A nanobody against a bacterial PqqD family protein

How does a binder cover a greasy patch that has charges of both signs around it? That was the problem posed by this site on a bacterial PqqD family protein, where leucine and isoleucine side chains lay among aspartates and lysines on helices and neighbouring strands. All the structures and binding outcomes described here came from computation, and none was measured.

The target sequence was: MLMLSSTVSIKHEEENYMLFDNSNGNIYKINEVSHKILSLCDGENSNENIILSLTNEFDVAKADVKKDFNDLIKILLNKQYIYDNDN

The starting nanobody was: QVQLQESGGGLVQAGGSLRLSCAASGRTFSFFVIGWFRQAPGKEREFVTAIGWDGTPTNYADSVKGRFTISRDNAKNTAYLQMNSLKPEDTAVYYCAGAVFSGDGRASDYLYWGQGTQVTVSS

Predicted starting complex, target first:
């Protein structure tokens, strides 16, 4: 299951959502959907559960949510901002 | 997945204007940051500008500030780069690229790349 790296923080200030890389000081603006995905990366949610939660919370087709989820997860895994704790 | 296609490049006189288009296909465009990069002959690819999913430009390279304007039309799945007051130094292949979040204009943050469109500015 996906886990947020301990070196990364997510923040919500007013209308802005941000991802902060504490290891090098990089700051990224992220959208609300991405912030929700990352808030669910706690090692206790399956990818399917995260996608279902997004579909229920946002008025977006499941197919589009799944594509956006997969694109986000791909780059975050590559940057090591998230990891999979599955055995 | 997402395919990006640039158009609108060509030959233009110095001081002229061009508008580049970046059309996205394959799914909903509204969740991407769209960036423009350019590569002149014999030089490294450089960041030009980007626009977030909300239509807010992120930043402009200093060399294009005040002359270039990025915009997007999510209903048409298209981003635009309006290039005014063109200079010979703007001659390059222009690439559009897609990312899932916006940062400091690093090419490594971009997942999807178009094939490029040539812009040539003659003096």
């Amino acid at each position: 299951m996906l886990m947020l790296s301990s070196t990364v923080s997510i923040k919500h200030e007013e209308e802005n959502y941000m991802l902060f890389d504490n290891s090098n000081g990089n700051i990224y603006k992220i959208n609300e959907v991405s912030h929700k995905i990352l808030s669910l990366c706690d090692g206790e949610n399956s990818n399917e559960n995260i996608i279902l939660s997004l579909t229920n919370e946002f008025d977006v087709a499941k197919a589009d949510v799944k594509k956006d989820f997969n694109d986000l997860i791909k780059i975050l895994l590559n940057k090591q901002y998230i990891y999979d704790n599955d055995n | 997945q997402v395919q990006l296609q640039e158009s609108g490049g060509g030959l233009v006189q110095a001081g002229g204007s061009l508008r580049l288009s970046c059309a996205a296909s394959g799914r909903t465009f509204s969740f991407f940051v769209i960036g423009w990069f350019r590569q002149a002959p014999g030089k490294e690819r450089e960041f030009v500008t980007a626009i977030g999913w909300d239509g807010t430009p992120t930043n402009y390279a200093d060399s294009v500030k005040g002359r270039f304007t990025i915009s997007r039309d999510n209903a048409k799945n298209t981003a635009y780069l309006q290039m005014n007051s063109l200079k010979p130094e703007d001659t390059a292949v222009y690439y559009c690229a897609g990312a899932v979040f916006s940062g400091d204009g690093r090419a490594s943050d971009y997942l999807y790349w178009g094939q490029g469109t040539q812009v040539t500015v003659s003096s």

Residues are numbered sequentially along each chain, without an antibody numbering scheme. In the starting model, the binder's CDR1 loop met the target's helical Lys67, Asp68 and Asp71, while CDR2 lay against Lys29, Ile30 and Asn31. CDR3 spanned both strand and helix. Mutations always refer to the binder, and each variant was compared with its parent, the leading design at that point.

1. Phe101Trp with Asp109Ser, both in CDR3, was predicted to impair binding. In the parent, Phe101 rested against the target's Tyr28, Ile30, Ile75 and Lys79, and Asp109 formed a salt bridge with Lys79. The variant could not be placed reliably. A larger ring may have crowded the patch, and serine gave up the charge, so either mutation could have been responsible.

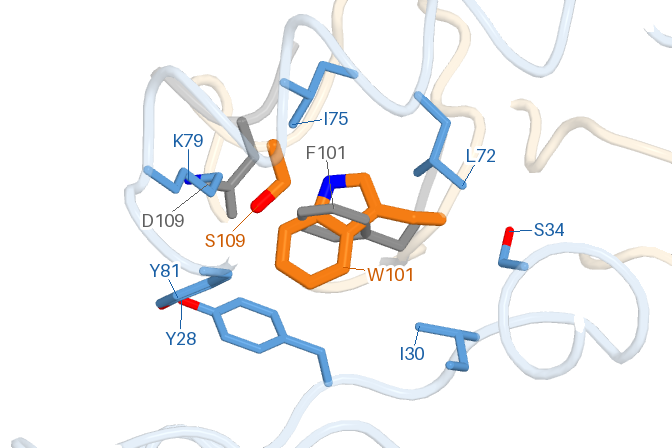
Phe101Trp and Asp109Ser near the target's Tyr28, Ile75 and Lys79, with old side chains in gray, new ones in orange and target residues in blue. These views use one predicted model apiece and draw its polar contacts as dashes; the text counts only contacts that most of the models share.

2. Phe32Met, Ser102Arg and Tyr112Arg together gave a poorer predicted binder, with no dependable model of the complex. Phe32 had only grazed the target's Asp71, whereas Tyr112 had hydrogen-bonded to it. Ser102 had made a backbone-to-backbone hydrogen bond with the target's Lys29, and an arginine beside that lysine plausibly brought repulsion.

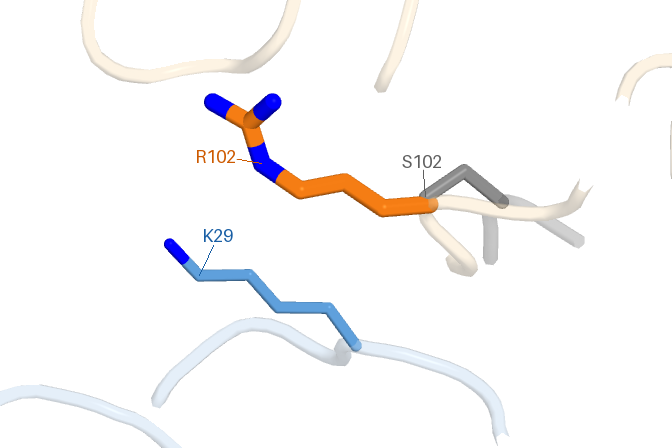
Ser102Arg beside the target's Lys29.

3. Thr28His and Phe32Leu, in CDR1, left predicted binding about the same. The histidine reached the target's Asp64, where threonine had made no lasting contact, and the leucine lost the faint touch on Asp71. Both positions seemed peripheral, and neither mutation was kept.

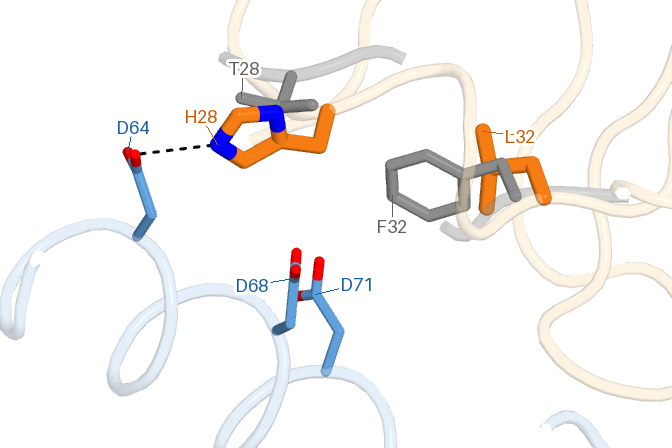
Thr28His and Phe32Leu with the target's Asp64, Asp68 and Asp71.

4. With Phe101Tyr, Asp109Thr and Tyr112Phe, predicted binding was weaker. The variant's position on the target was uncertain. It had gained a hydroxyl at a largely nonpolar contact, while losing both the charge that paired with the target's Lys79 and the hydroxyl suited to bonding with Asp71. These possible costs could not be separated.

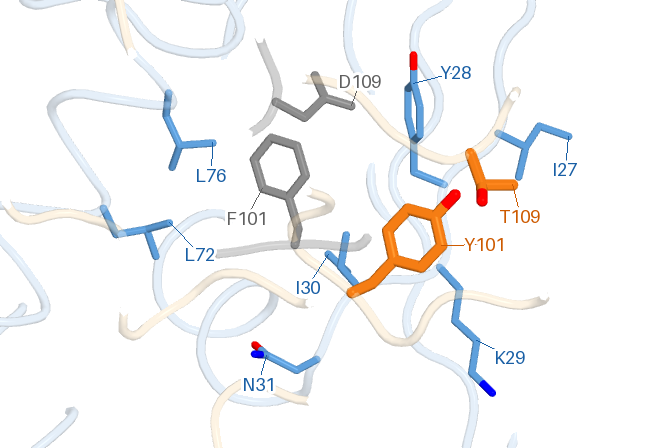
Phe101Tyr and Asp109Thr with target residues including Tyr28, Ile30 and Leu76.

5. Phe31Lys, Phe101Leu and Asp104Ser produced a far better predicted binder. In CDR1, Phe31 had leaned on the target's Val33 and Asp68; lysine kept the Asp68 contact and added a salt bridge, a natural match for this acidic helix. Leu101 retained the target's Tyr28, Ile75 and Lys79 but traded Ile30 for Leu76, perhaps fitting the helix better than a flat ring. Ser104 settled against Tyr28, where aspartate had merely brushed Asn26. The binder's Ser102 and Asp109 also nestled against Lys29 and Lys79, respectively. The credit belonged to the set, and all three mutations were carried into the new parent.

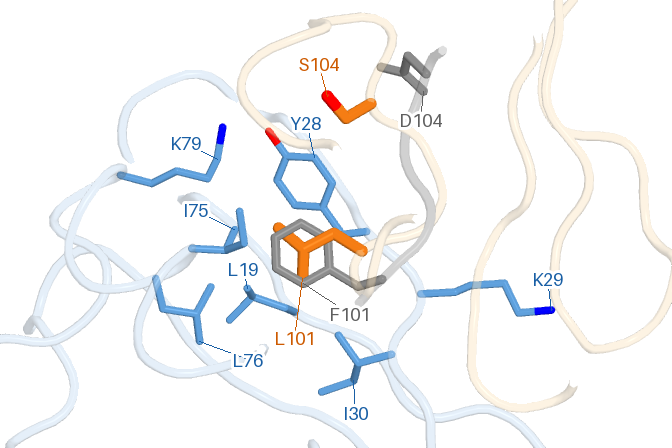
Phe101Leu and Asp104Ser with the target's Tyr28, Ile75, Leu76 and Lys79.

6. The combination of Phe32Trp, Leu101Tyr and Gly103Arg was predicted to bind much more weakly. No trustworthy arrangement emerged. Every side chain had grown, including at Gly103, which had skimmed the target's Tyr28. Crowding was a reasonable suspicion, especially where leucine had sat against the target's Ile75 and Leu76.

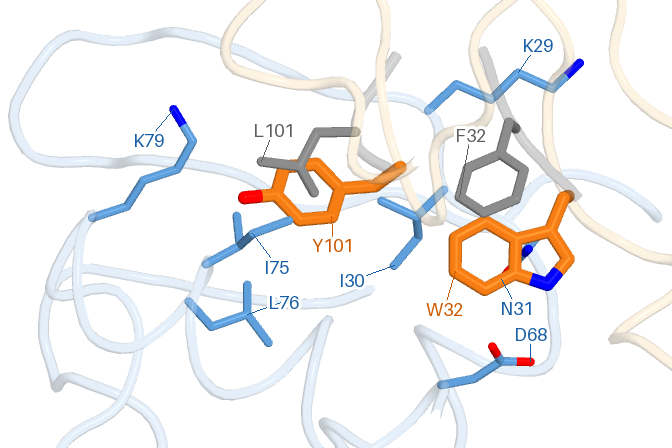
Leu101Tyr and Phe32Trp with target residues including Asp68, Ile75 and Leu76.

7. Trp53Tyr, Asp54Glu and Asp109Asn were predicted to impair binding severely. In CDR2, Trp53 had covered the target's Lys29, Ile30 and Asn31, with Asp54 forming a salt bridge to Lys29. The mutations looked conservative, but they shrank a ring, lengthened an acid and neutralized the partner of the target's Lys79. Without a reliable complex, their shares of the loss remained unknown.

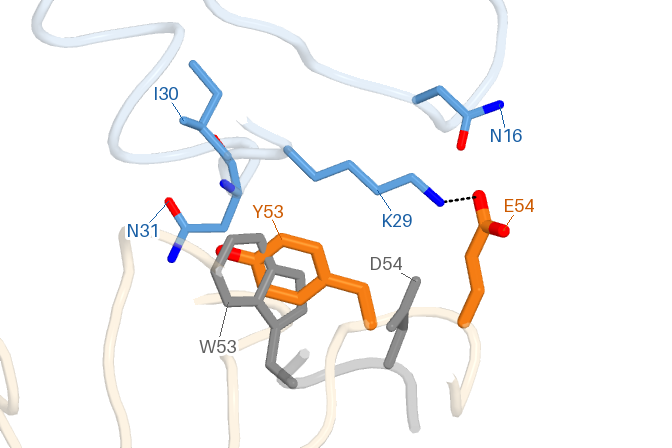
Trp53Tyr and Asp54Glu beside the target's Lys29, Ile30 and Asn31.

8. Phe29His, Val100Ser and Arg106Asp made a much poorer predicted binder, whose placement was unresolved. Phe29 had had no regular partner on the target, and Arg106 had sat near the similarly charged Lys79. Val100, however, had lain against the target's Leu72 and Ile75, so a small polar serine there offered the most obvious explanation.

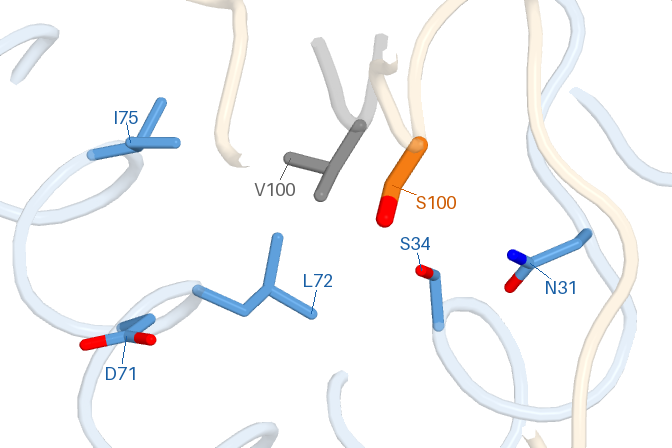
Val100Ser near the target's Asp71, Leu72 and Ile75.

9. After Leu101Ile, Ser102Asn and Gly103Phe, predicted binding was far weaker, and the model found no convincing fit. This stretch of CDR3 had joined the helical patch to the backbone of the target's Lys29. Isoleucine branches closer to the backbone than leucine, and phenylalanine needs much more room than glycine, so the loop may have been unable to keep its shape.

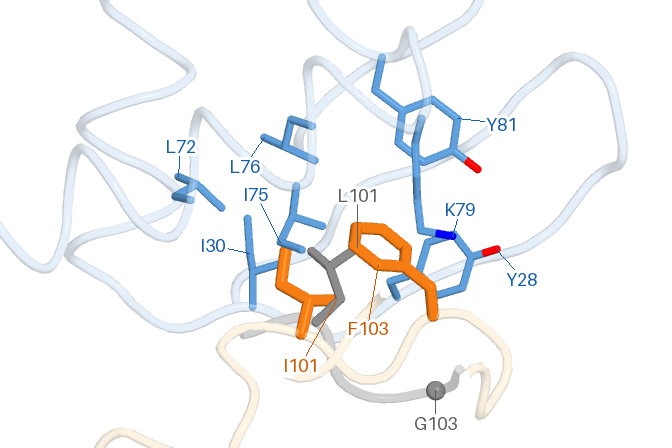
Leu101Ile and Gly103Phe with target residues including Tyr28, Ile75 and Leu76.

10. Val100Ser paired with Ser102Asp was predicted to bind far more weakly. Asp102 preserved the backbone bond and close contact with the target's Lys29. Ser100, though, only grazed Ser34 and Leu72, and the binder's neighbouring Leu101 lost hold of Ile75 and Leu76. The hydrophobic centre appeared to have loosened, despite a new contact between the binder's Phe29 and the target's Val65.

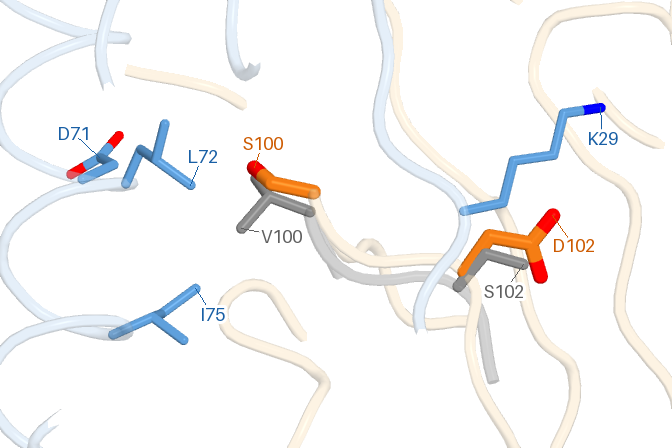
Val100Ser and Ser102Asp with the target's Lys29, Leu72 and Ile75.

11. Phe32Tyr, Ser102Asp and Leu111Pro made little difference to predicted binding. Tyr32 touched the target's Asp71 as lightly as before, Asp102 held Lys29, and Pro111 kept Ile75 but lost Asp71. The binder's Phe29 gained contacts with Asp64, Val65 and Asp68, while Leu101 slipped off Ile75, and Arg106 and Asp109 eased away from Lys79. Gains and losses may have cancelled, and the parent was retained.

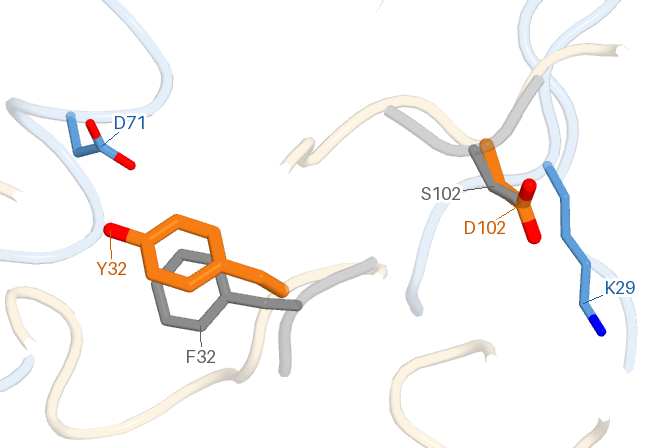
Ser102Asp and Phe32Tyr with the target's Lys29 and Asp71.

12. Ser102Asp with Tyr112Glu was a poorer predicted binder. The contacts of position 102 with the target's Lys29 were again unchanged. At position 112, a ring that had rested on and hydrogen-bonded to the target's Asp71 gave way to a negative charge beside that aspartate. Lost contact and added repulsion were the likely costs.

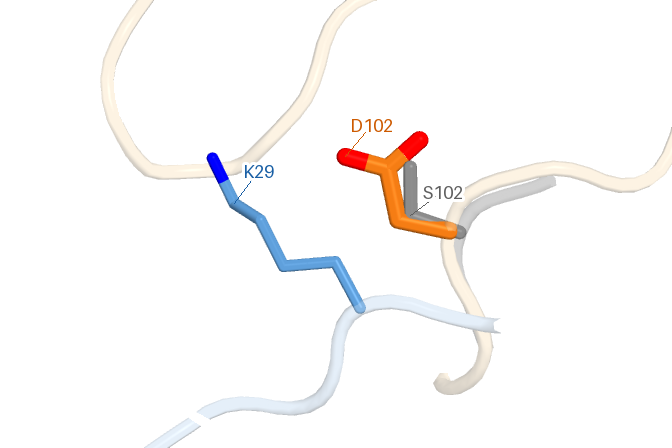
Ser102Asp next to the target's Lys29.

13. For Phe29His with Val100Ser, predicted binding was much weaker, and no credible complex formed in the model. This was variant 8 without Arg106Asp, so that mutation was not needed for the loss. Together with variant 10, the result pointed toward the removal of valine from the target's Leu72 and Ile75.

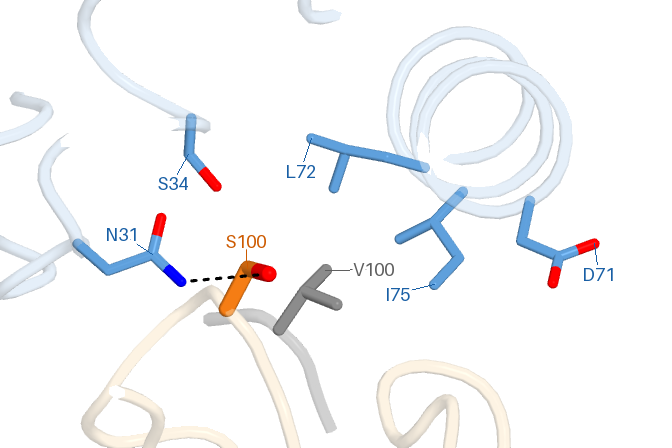
Val100Ser with the target's Ser34, Leu72 and Ile75.

14. Phe32Tyr and Asp54Trp were predicted to impair binding greatly. The variant could not be positioned with any certainty. Since Tyr32 had been tolerated in variant 11, suspicion fell on Asp54Trp, which replaced the salt bridge to the target's Lys29 with a bulky neutral ring.

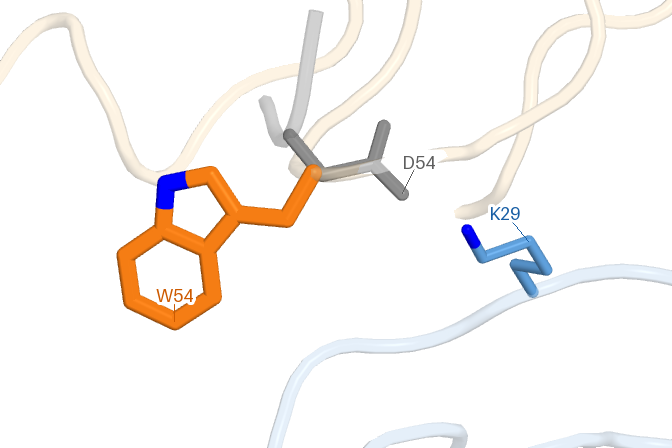
Asp54Trp near the target's Lys29, with the variant laid onto the parent's pose.

15. Ser102Asp combined with Arg106Asp was predicted to improve binding. Asp102 kept the backbone bond and contact with the target's Lys29. Asp106 found no persistent partner, but the arginine's positive charge was gone from beside Lys79. Relief of that repulsion, with a more negative loop facing the target's lysines, could explain the gain, although neither mutation was tried alone. Both passed into the new parent.

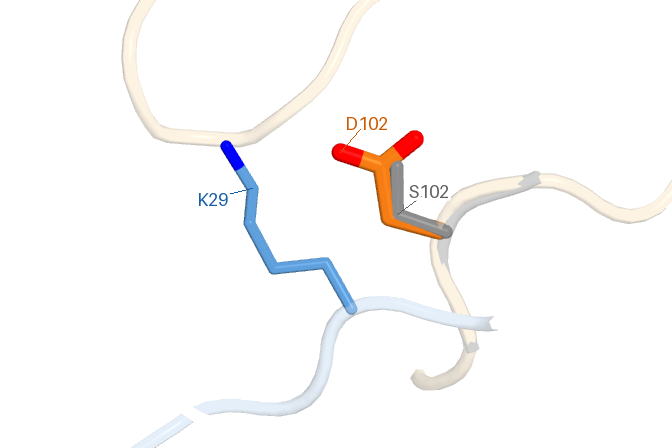
Ser102Asp shown against the target's Lys29.

16. Val100Ser with Tyr112Glu yielded a far poorer predicted binder. Valine's firm contact with the target's Leu72 became glancing touches on Lys29, Ile30, Ser34 and Leu72. Glu112 once more put a negative charge near Asp71 in place of a hydrogen bond. The pair apparently undermined both nonpolar and polar contacts with the helix.

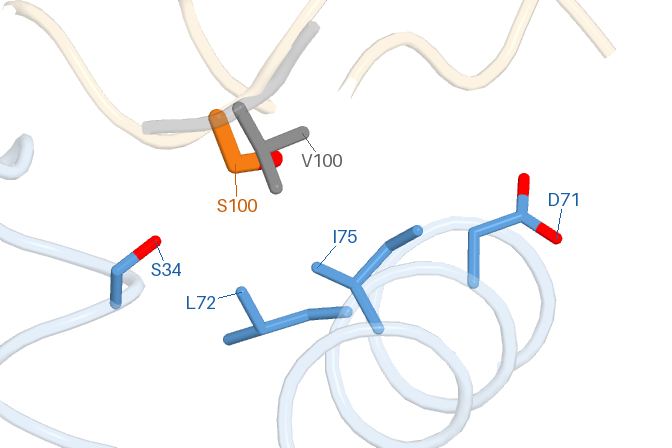
Val100Ser among the target's Ser34, Asp71, Leu72 and Ile75.

17. Phe29His and Val100Ser, now on the parent from variant 15, were predicted to bind more weakly. This time the complex could be modelled. His29 reached the target's Val60 and Asp64 and hydrogen-bonded to Asp68, while the binder's Lys31 lost its Asp68 salt bridge and gained a backbone hydrogen bond to Asn31. Ser100 only skimmed Leu72 and its surroundings, and Leu101 lost Ile75. New contacts at the rim did not seem to repay a looser centre.

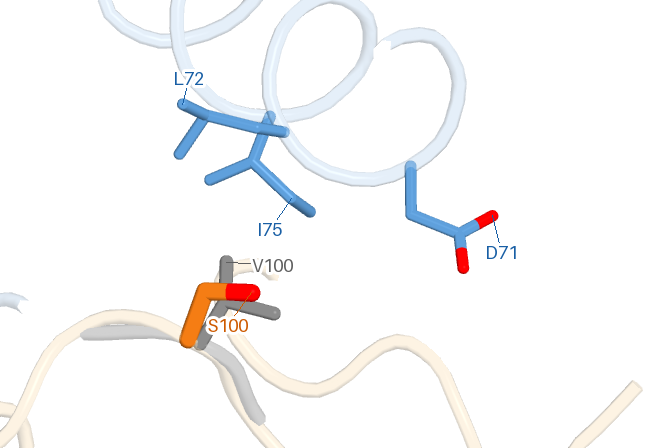
Val100Ser facing the target's Asp71, Leu72 and Ile75.

The best design overall was variant 15, carrying Phe31Lys, Phe101Leu, Ser102Asp, Asp104Ser and Arg106Asp. It was a far better predicted binder than the starting nanobody, and its interface was modelled with confidence.

Its sequence was: QVQLQESGGGLVQAGGSLRLSCAASGRTFSKFVIGWFRQAPGKEREFVTAIGWDGTPTNYADSVKGRFTISRDNAKNTAYLQMNSLKPEDTAVYYCAGAVLDGSGDASDYLYWGQGTQVTVSS

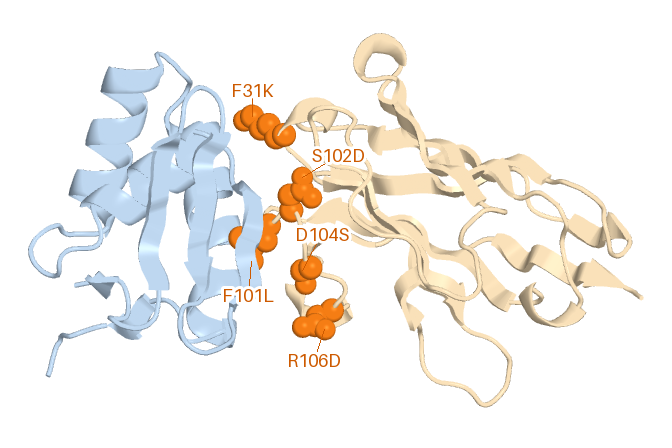
The whole final complex, with the target in pale blue, the binder in pale orange and side chains that differ from the start as orange spheres.

What, then, did this target want? Mutations always came in groups, so each preference is an inference. At the centre, the predictions favored modest aliphatic side chains: the binder's Val100 against the target's Leu72, and Leu101 against Tyr28, Ile75, Leu76 and Lys79, with Leu111 also covering Ile75. Beside them, the binder's backbone at position 102 bonded to Lys29, with serine or aspartate as the side chain, and Ser104 lay against Tyr28.

Around that centre, the predictions favored matching each charged region separately. The target's acidic Asp68 and Asp71 suited the binder's Arg27 and Lys31, along with a hydrogen bond from Tyr112. The target's Lys29 and Lys79 suited the binder's Asp54 and Asp109, with the broad ring of Trp53 covering Lys29 through Asn31. They disfavored designs with serine at 100, larger aromatics at 101, bulk at 103, or the loss of either salt-bridging aspartate. They also argued against putting like charges together, whether glutamate at 112 beside the target's Asp71 or arginine near its lysines.